# Substitutions in a minibinder against a Bacteroidales DUF6966 domain-containing protein

The starting design is a helical minibinder of 94 residues, modelled with its first, second and fifth helices against a DUF6966 domain-containing protein from Bacteroidales. Every structure and every effect on binding here is computed, not measured.

Target sequence: MEKEIRKILLEIIELLEIVGEYNWTTTLKRLYADNVSPQKDWLRKIKSLFGGMGSFTDLVLMRNGIFCIDENNKLDQLRDRLYNRMAQSFVELNNSEKSQ

Starting design: NQFEEEEAAEKALTPEQQARYRELIEQAIAVVANMSKEELLKLNEAEGIEGLPEELRKILEEIREVAGSILAKKVFKKVIAYGRPVFARNFGNQ

Folding the sequences together gives this model.
């Protein structure tokens, strides 16, 4: 579960670097590299990327003033995968805690 | 699954429709990139394609005619989102 989220984060970071979008890469790299936070806290940090207006979900990829159509489509796919995997991980953690 | 619907809608376009769709996206983005401060504030308050400034509205209406409502709504969300960094870049100290 955690490996899959890290894989998605890396794919997003690589996509952003290809188009030269660096505003979010520092945040995403910190999330990718974090292996010391408790898993629930780490997931909460990832959830904060999806904070609505002005958040990571509003990011639009441009290169030299040109809209990167295919890269924006790929980013949409990756954000959807990240959100769904993060949400599933919360469900799994909550179920594990309740079975105690 | 909104993403899956959007992907399917794009794949269903003919080559001619896809080329025109992509051309219209570039036109819409160029319009937003050149908007005034007042126009960008109006853009941020738009509640649908019908609420867009006239030039942008006509482009998105053509997208709807060429590529359908699903893709037109997708482009609507993208132009709203893009308006924010344009505002910050061009008017961030005002």
């Amino acid at each position: 579960m955690e490996k899959e989220i890290r894989k998605i984060l890396l794919e997003i970071i690589e996509l952003l670097e290809i188009v030269g979008e660096y505003n979010w890469t520092t945040t995403l790299k910190r999330l990718y590299a974090d292996n010391v936070s408790p898993q629930k806290d780490w997931l909460r940090k990832i959830k904060s990327l999806f904070g609505g207006m002005g958040s990571f979900t509003d990011l639009v990829l441009m290169r030299n003033g040109i809209f990167c159509i295919d890269e924006n489509n790929k980013l949409d796919q990756l954000r959807d995968r990240l959100y769904n995997r993060m949400a599933q991980s919360f469900v799994e953690l909550n179920n594990s805690e309740k079975s105690q | 699954n909104q993403f899956e619907e959007e992907e399917a809608a794009e794949k269903a376009l003919t080559p001619e429709q896809q080329a025109r769709y992509r051309e219209l996206i570039e036109q819409a983005i160029a319009v937003v990139a050149n908007m005034s401060k007042e126009e960008l504030l109006k853009l941020n308050e738009a509640e649908g394609i019908e609420g867009l400034p006239e030039e942008l509205r006509k482009i998105l209406e053509e997208i709807r005619e060429v590529a359908g409502s699903i893709l037109a709504k997708k482009v609507f969300k993208k132009v709203i989102a893009y308006g924010r960094p344009v505002f910050a870049r061009n008017f961030g100290n005002q």

On binder helix 1, Phe3 lies against target Asp76 and Gln77, and Glu10 hydrogen-bonds to target Asn73. On helix 2, Arg22, Ile25 and Ile29 cover the hydrophobic target pair Phe67 and Ile69, with the arginine also forming a salt bridge to target Asp70.

On helix 5, Lys74 hydrogen-bonds to target Asn73, while Lys78 pairs with target Asp76 but sits near the positive charge of target Arg79. Further along, the binder meets a target loop: Ala81 rests on target Asp58, Tyr82 on target Val60 and Met62, and Arg84 on target Met53, with a salt bridge to Asp58.

Each round alters the current lead, the best design so far, and is compared with it. Substitutions are always in the binder.

## Round 1: p.Arg22Gln

The p.Arg22Gln variant improves predicted binding relative to the starting design. Position 22 on helix 2 gives up its salt bridge to target Asp70, stays against target Ile69 and gains a hydrogen bond to the backbone of target Phe67. Binder Tyr21 also comes into contact with that isoleucine.

The shorter, neutral amide may let helix 2 settle more snugly against the target loop, which could be worth more than a surface charge pair. Gln22 is carried forward.

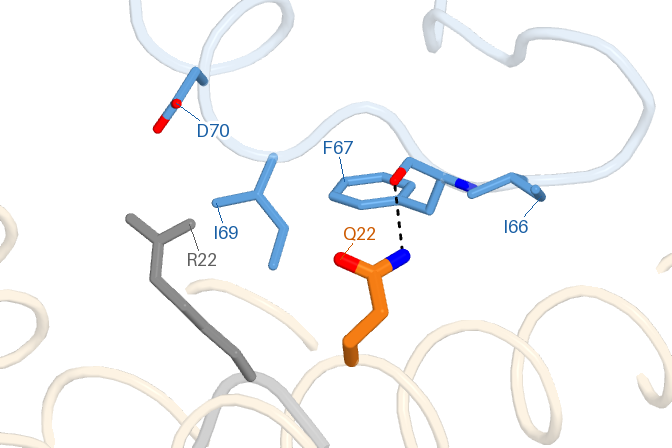
Close-up of p.Arg22Gln, with the old side chain in gray, the new one in orange, and target Ile66, Phe67, Ile69 and Asp70 in blue. In every panel, a dashed line is a polar contact in that particular model; the discussion ignores those that don't recur across predictions.

## Round 2: p.Ala81Leu

Per the model, binding after p.Ala81Leu moves sharply downward from the current lead. Ala81 on helix 5 sits directly against target Asp58, and with leucine there the binder can no longer be placed reliably. A likely reading is that the space fits a methyl group and little more. Alanine stays.

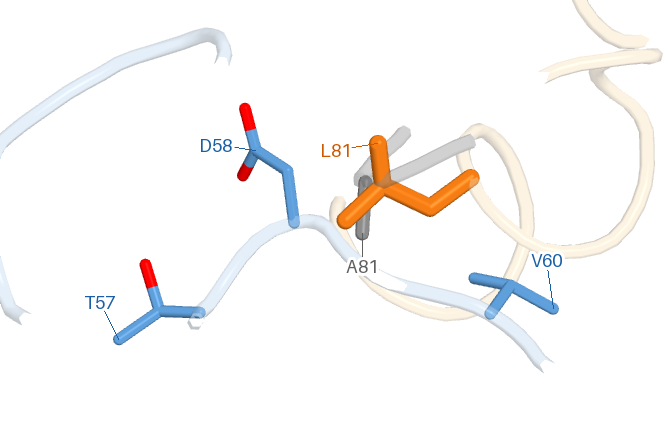
Close-up of p.Ala81Leu with target Thr57, Asp58 and Val60.

## Round 3: p.Ile25Val

The p.Ile25Val variant is predicted to engage the target far less strongly than the current lead does. Ile25 on helix 2 touches both target Phe67 and Ile69, whereas the valine variant yields no trustworthy arrangement. Valine is only one carbon smaller, which suggests that this hydrophobic patch needs a close fit. The lead keeps isoleucine.

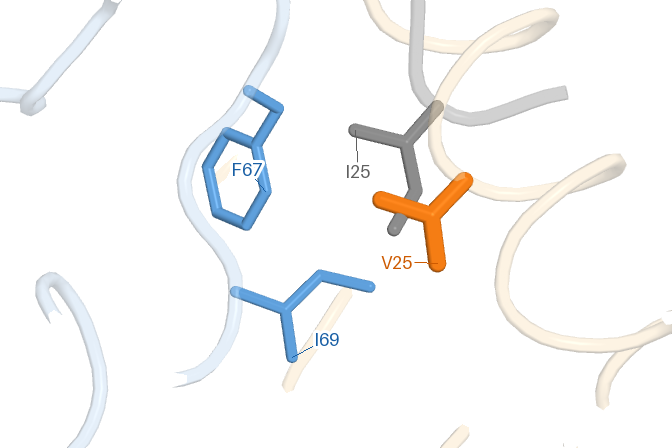
Close-up of p.Ile25Val with target Phe67 and Ile69.

## Round 4: p.Phe3Gln + p.Tyr82Phe

The p.Phe3Gln + p.Tyr82Phe variant greatly reduces predicted binding. In the current lead, Phe3 lies across target Asp76, Gln77 and Asp80, and Tyr82 leans on target Val60. The variant loses a ring at one position and a hydroxyl at the other, and its placement becomes uncertain. Neither substitution can be blamed separately, and both are dropped.

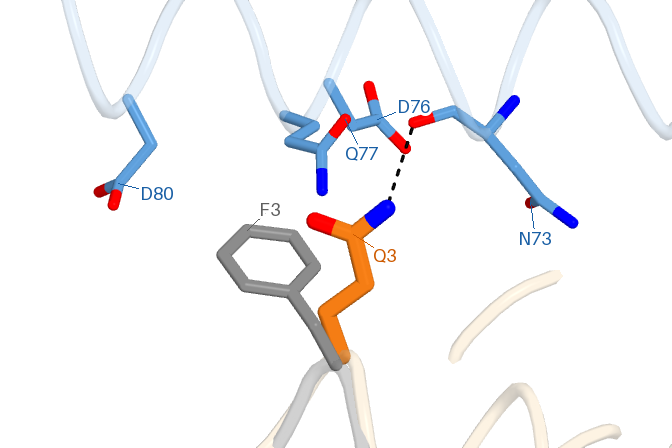
Close-up of p.Phe3Gln with target Asn73, Asp76, Gln77 and Asp80.

## Round 5: p.Phe3Asp

Modelled binding after p.Phe3Asp falls far below that of the current lead. The ring that covers target Asp76, Gln77 and Asp80 becomes a short carboxylate, and no dependable complex emerges. Lost contact area and repulsion from the target aspartates may together be more than this particular lead can absorb. Phe3 is retained.

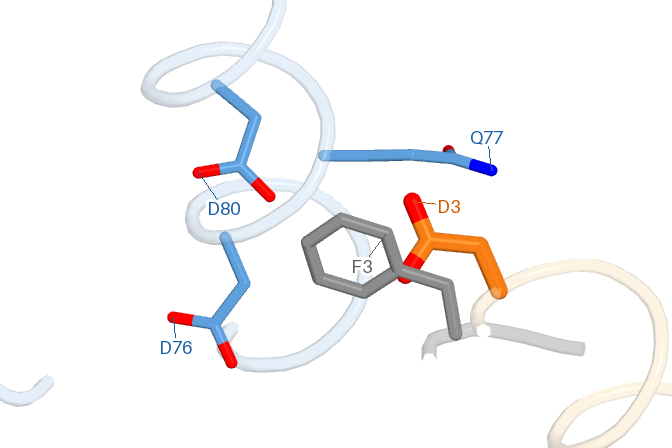
Close-up of p.Phe3Asp with target Asp76, Gln77 and Asp80.

## Round 6: p.Lys74Met

The p.Lys74Met variant is expected to hold the target much more weakly than the current lead does. Lys74 on helix 5 donates a hydrogen bond to target Asn73. Methionine has a similar shape but no side-chain donor, so losing that bond is a plausible cause, although the variant's position is too uncertain to confirm it. Lysine stays.

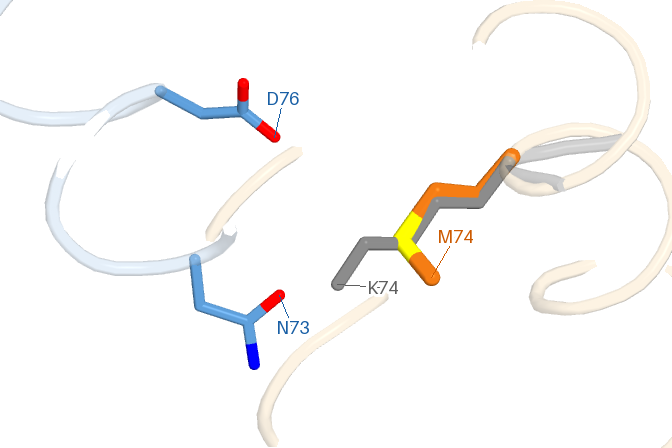
Close-up of p.Lys74Met, laid onto the earlier design's pose, with target Asn73 and Asp76.

## Round 7: p.Ala81Leu + p.Tyr82Met

Combining p.Ala81Leu + p.Tyr82Met cuts computed binding steeply relative to the current lead. The original side chains meet target Asp58 and Val60 respectively, and the model finds no convincing fit for the variant. Leucine alone causes a large drop in round 2, so this says little about methionine at position 82. Neither is kept.

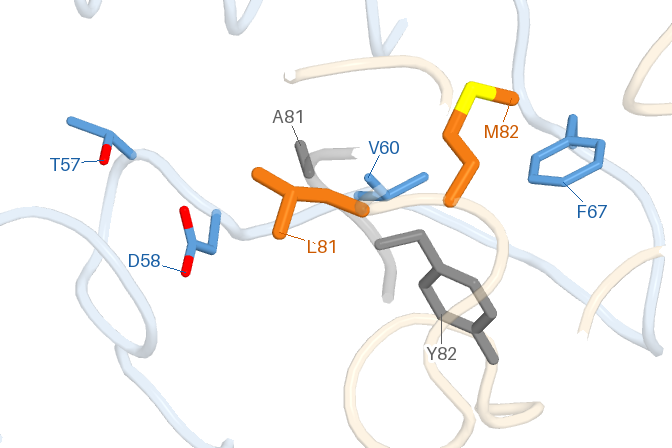
Close-up of p.Ala81Leu + p.Tyr82Met with target Thr57, Asp58, Val60 and Phe67.

## Round 8: p.Phe3Lys

According to the model, p.Phe3Lys sends binding far downward from the current lead. A positive side chain might seem suited to target Asp76 and Asp80, yet the variant has no well-defined position on the target. With both charges faring badly here, this lead seems to depend on the ring's broad surface. Phenylalanine remains.

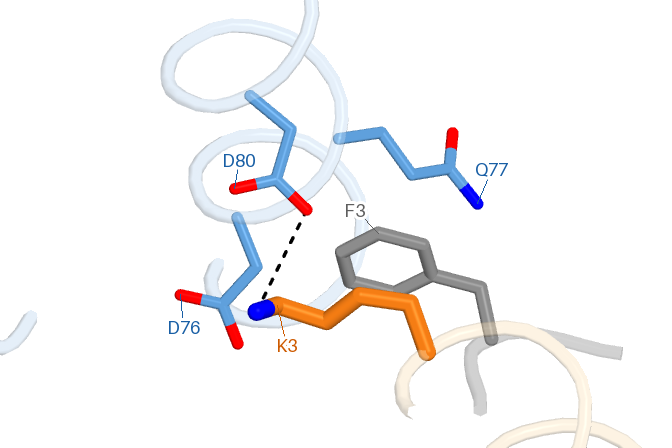
Close-up of p.Phe3Lys with target Asp76, Gln77 and Asp80.

## Round 9: p.Ile29Glu

The p.Ile29Glu variant engages the target far less strongly than the current lead in the prediction. Ile29 on helix 2 rests against target Met62 in this lead, and the glutamate variant cannot be docked with any certainty. A carboxylate is probably costly to bury beside this nonpolar stretch of loop. The substitution is discarded.

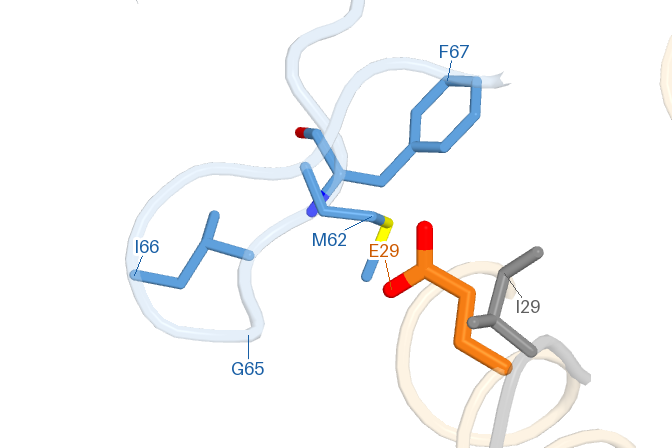
Close-up of p.Ile29Glu, laid onto the earlier design's pose, with target Met62, Gly65, Ile66 and Phe67.

## Round 10: p.Glu7Phe

The effect of p.Glu7Phe is to reduce predicted binding severely relative to the current lead. Glu7 on helix 1 has no consistent partner on the target, yet replacing it with a bulky aromatic leaves the binding mode unresolved. The contacts do not explain this result. Glu7 stays.

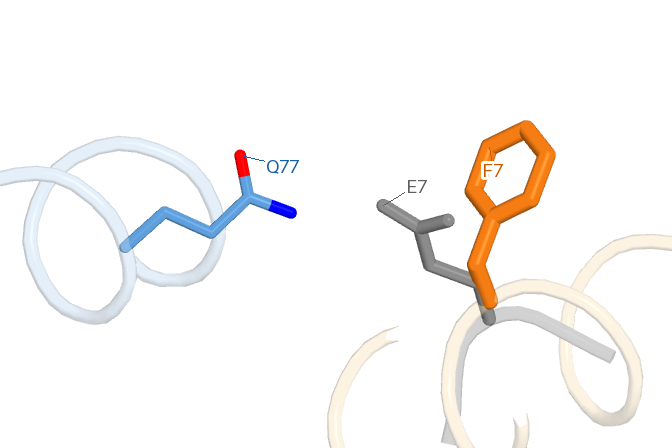
Close-up of p.Glu7Phe with target Gln77.

## Round 11: p.Pro85Gln

Per the model, binding after p.Pro85Gln moves sharply upward from the current lead. Pro85 on helix 5 only grazes target Asp58, while glutamine lies against target Leu59 and hydrogen-bonds to the backbone of target Val60. Elsewhere, binder Glu26 now touches target Phe67 and bonds to its backbone, and binder Phe87 reaches target Met53.

Proline lacks the backbone hydrogen that a regular helix needs. Replacing it may therefore relax helix 5 as well as supply an amide suited to the target loop's exposed backbone. Gln85 joins Gln22 in the lead.

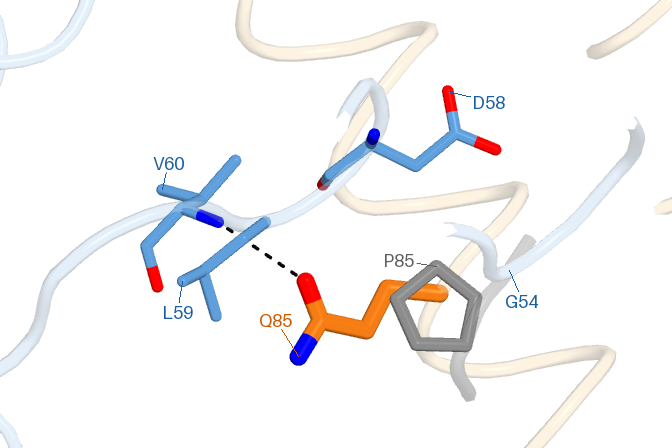
Close-up of p.Pro85Gln with target Gly54, Asp58, Leu59 and Val60.

## Round 12: p.Glu26Asn + p.Lys78Trp

The p.Glu26Asn + p.Lys78Trp variant is predicted to engage the target more strongly than the current lead does. Asn26 keeps glutamate's contact with target Ile66 and its hydrogen bond to the backbone of target Phe67, though it no longer lies against the latter.

Before the change, Lys78 touches target Phe67 and forms a salt bridge with target Asp76, close to the like charge of target Arg79. Tryptophan spreads over target Val60, Phe67, Asn72 and Asn73 and hydrogen-bonds to Asp76. Binder Tyr82 also regains target Met62.

The indole plausibly fills space and removes a repulsion while preserving a polar link, but neither substitution is tested alone, so the gain belongs to the pair. Both are carried forward.

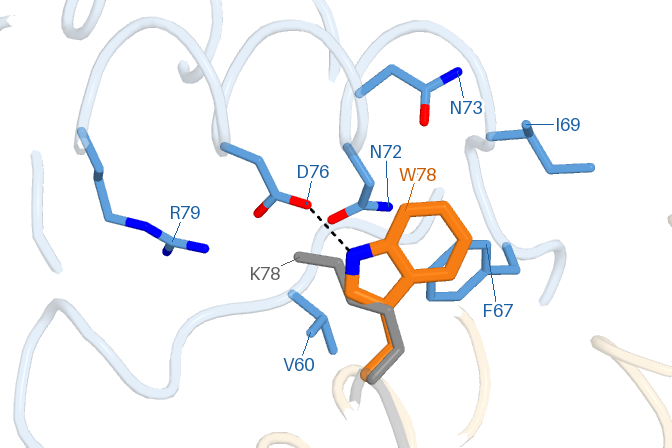
Close-up of p.Lys78Trp with target Val60, Phe67, Asn72, Asn73, Asp76 and Arg79.

## Round 13: p.Phe3Asp

Applied to the current lead, p.Phe3Asp does essentially nothing to predicted binding. The ring's contacts with target Asp76, Gln77 and Asp80 disappear, and the new carboxylate sits near the negative charge of Asp80.

The same substitution is very damaging in round 5. The changes adopted since then may anchor the binder well enough to make the ring dispensable, a reminder that a substitution's effect depends on its background. With nothing gained, Phe3 stays.

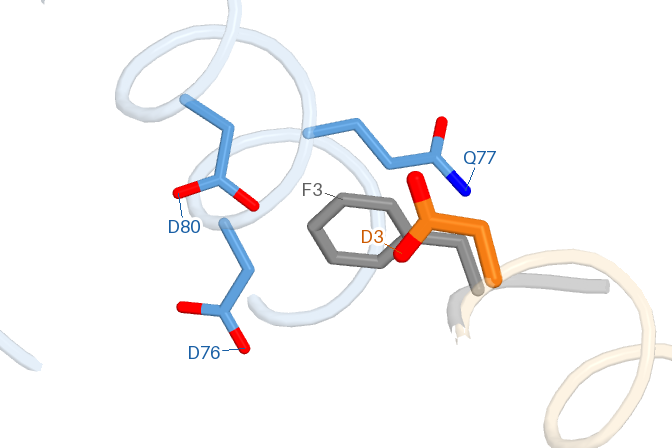
Close-up of p.Phe3Asp with target Asp76, Gln77 and Asp80.

## Round 14: p.Ile25Phe

Computed binding after p.Ile25Phe drops far below that of the current lead. Phenylalanine still meets target Phe67 and Ile69, and binder Trp78 gains a contact with the latter. However, binder Asn26 loses both target Ile66 and its bond to the backbone of target Phe67.

The larger ring probably wedges helix 2 away from the loop. Together with the valine result, this points to a site sized for isoleucine, which is retained.

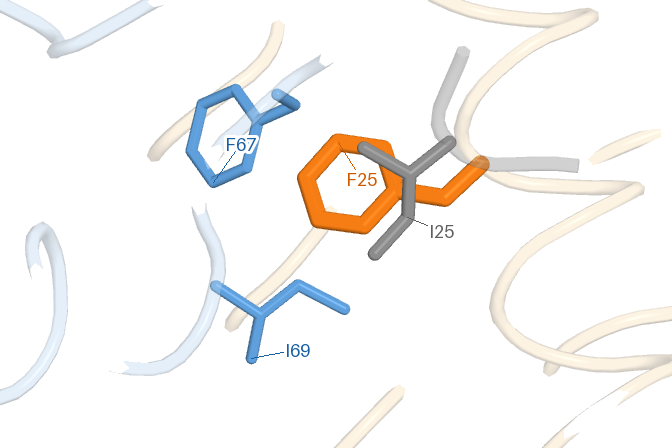
Close-up of p.Ile25Phe with target Phe67 and Ile69.

## Round 15: p.Arg89Asp

The p.Arg89Asp variant is expected to bind about as strongly as the current lead. Arg89 on helix 5 only brushes target Glu21 and Asn23, and aspartate makes no lasting contact. Tolerance of a charge reversal suggests that the position lies outside the working interface. The lead is unchanged.

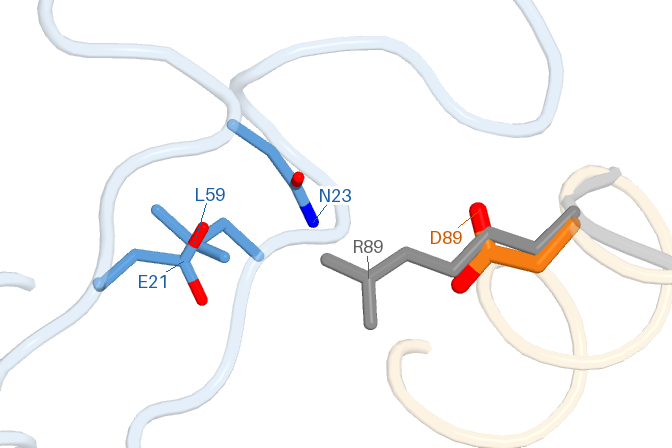
Close-up of p.Arg89Asp with target Glu21, Asn23 and Leu59.

## Round 16: p.Ile29Met + p.Arg89Gln

The p.Ile29Met + p.Arg89Gln variant leaves modelled binding essentially level with the current lead. Methionine covers target Met62 and Phe67 as isoleucine does, although binder Tyr82 loses its own contact with Met62. Gln89 finds no regular partner. Unlike the glutamate of round 9, methionine keeps position 29 nonpolar, which appears to be what matters. Neither substitution is adopted.

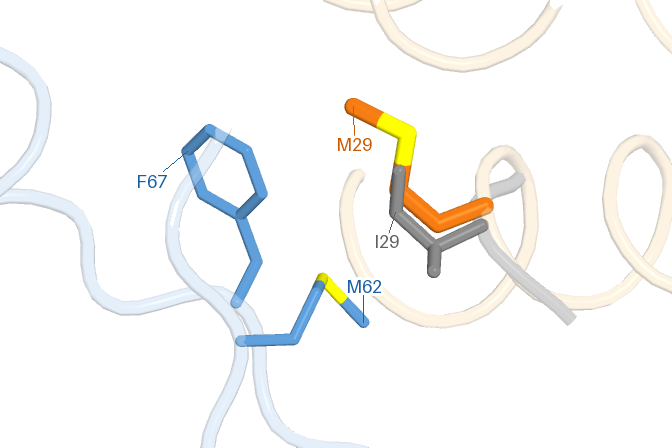
Close-up of p.Ile29Met with target Met62 and Phe67.

## Round 17: p.Glu10Leu + p.Lys74Gln

Per the model, binding after p.Glu10Leu + p.Lys74Gln moves neither up nor down from the current lead. Position 10 exchanges a hydrogen bond to target Asn73, and a like charge near target Asp70, for a hydrophobic contact with target Ile69. Gln74 preserves lysine's bond to target Asn73, and binder Glu7 gains one to target Gln77.

Gains and losses may cancel. The result fits a need for hydrogen bonding at position 74, though the methionine comparison comes from an earlier lead. The pair is not kept.

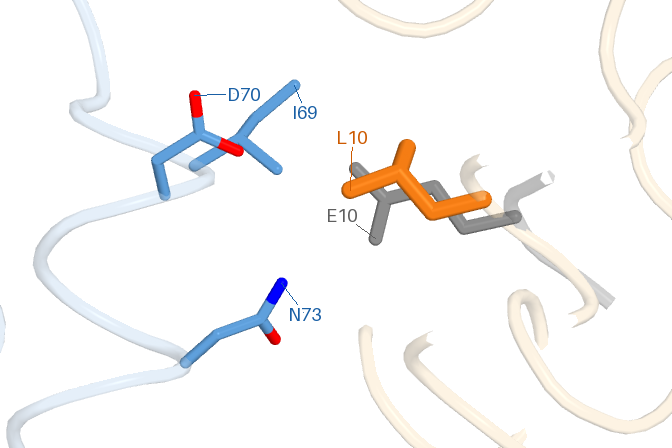
Close-up of p.Glu10Leu with target Ile69, Asp70 and Asn73.

## Round 18: p.Phe87Arg

The p.Phe87Arg variant is predicted to engage the target about as strongly as the current lead does. Both side chains lie against target Met53 from helix 5, with arginine's long aliphatic stem perhaps standing in for the ring. Phe87 remains.

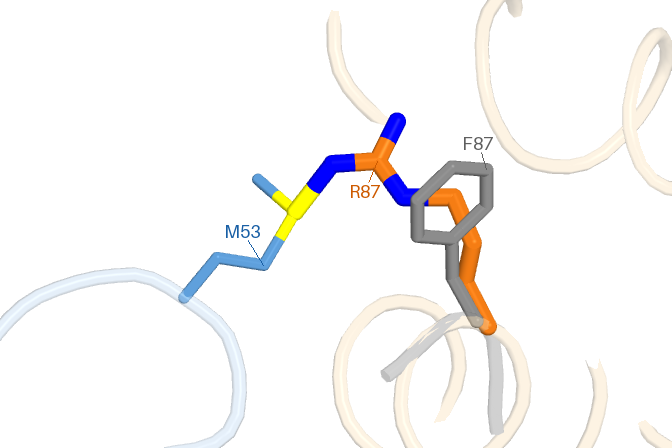
Close-up of p.Phe87Arg with target Met53.

## Round 19: p.Ala88Ile

Relative to the current lead, p.Ala88Ile has essentially no effect on computed binding. Alanine on helix 5 touches target Met53, and isoleucine extends that contact to target Gly54. There seems to be room here, but the added surface may be too peripheral to matter. Alanine stays.

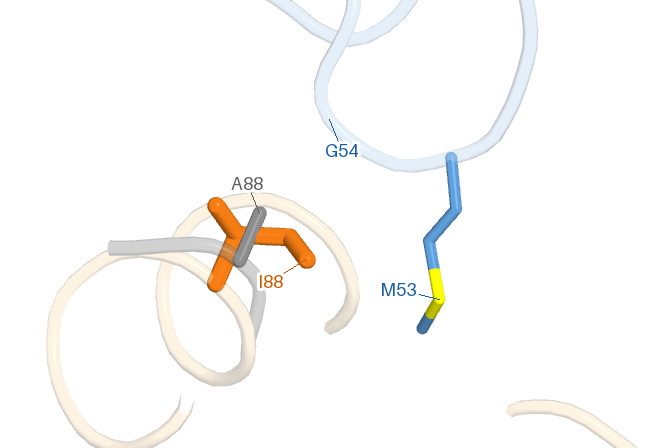
Close-up of p.Ala88Ile with target Met53 and Gly54.

## Final design: p.Arg22Gln + p.Glu26Asn + p.Lys78Trp + p.Pro85Gln

The best design overall is the lead from round 12. Its predicted binding is far better than that of the starting design, and its interface is modelled with confidence. In this model Gln85 still touches target Leu59, but its backbone hydrogen bond from round 11 is not seen.

Final sequence: NQFEEEEAAEKALTPEQQARYQELINQAIAVVANMSKEELLKLNEAEGIEGLPEELRKILEEIREVAGSILAKKVFKWVIAYGRQVFARNFGNQ

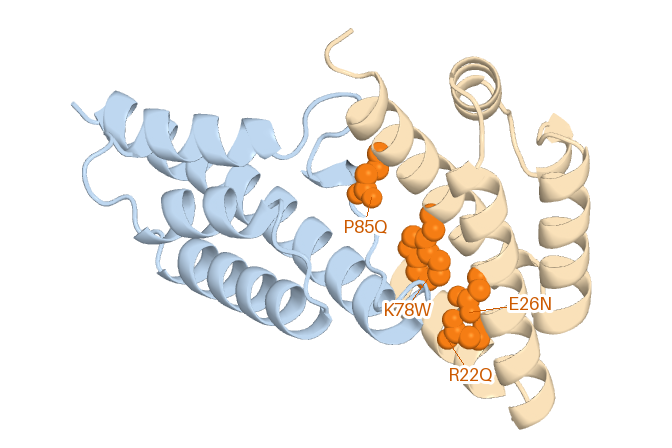
The whole final complex, with the target in pale blue, the binder in pale orange and the side chains that differ from the start as orange spheres.

## What this target wants from a binder

The predictions favor close coverage of target Val60, Met62, Phe67 and Ile69 by binder helices 2 and 5. That means isoleucine at position 25, a nonpolar side chain such as isoleucine or methionine at 29, and a small one at 81. Tryptophan at 78 is favored in combination with asparagine at 26. Binder Tyr82 adds to this surface, though its separate worth is untested.

Around that core, the model favors neutral amides facing the target loop, with binder Gln22 and Asn26 bonding to the backbone of target Phe67, and glutamine replacing proline at 85. Position 74 appears to need a hydrogen-bonding group for target Asn73. Binder Arg84 pairs with target Asp58 in both the starting and final designs but is never varied.

The changes to avoid, by these predictions, are a smaller or larger side chain at 25, a negative charge at 29, bulk at 81 and, at least in an early lead, methionine at 74 or phenylalanine at 7. The ring at position 3 matters in that early lead but seems dispensable in the final one. Positions 87 to 89 accept the substitutions tried, with no predicted gain.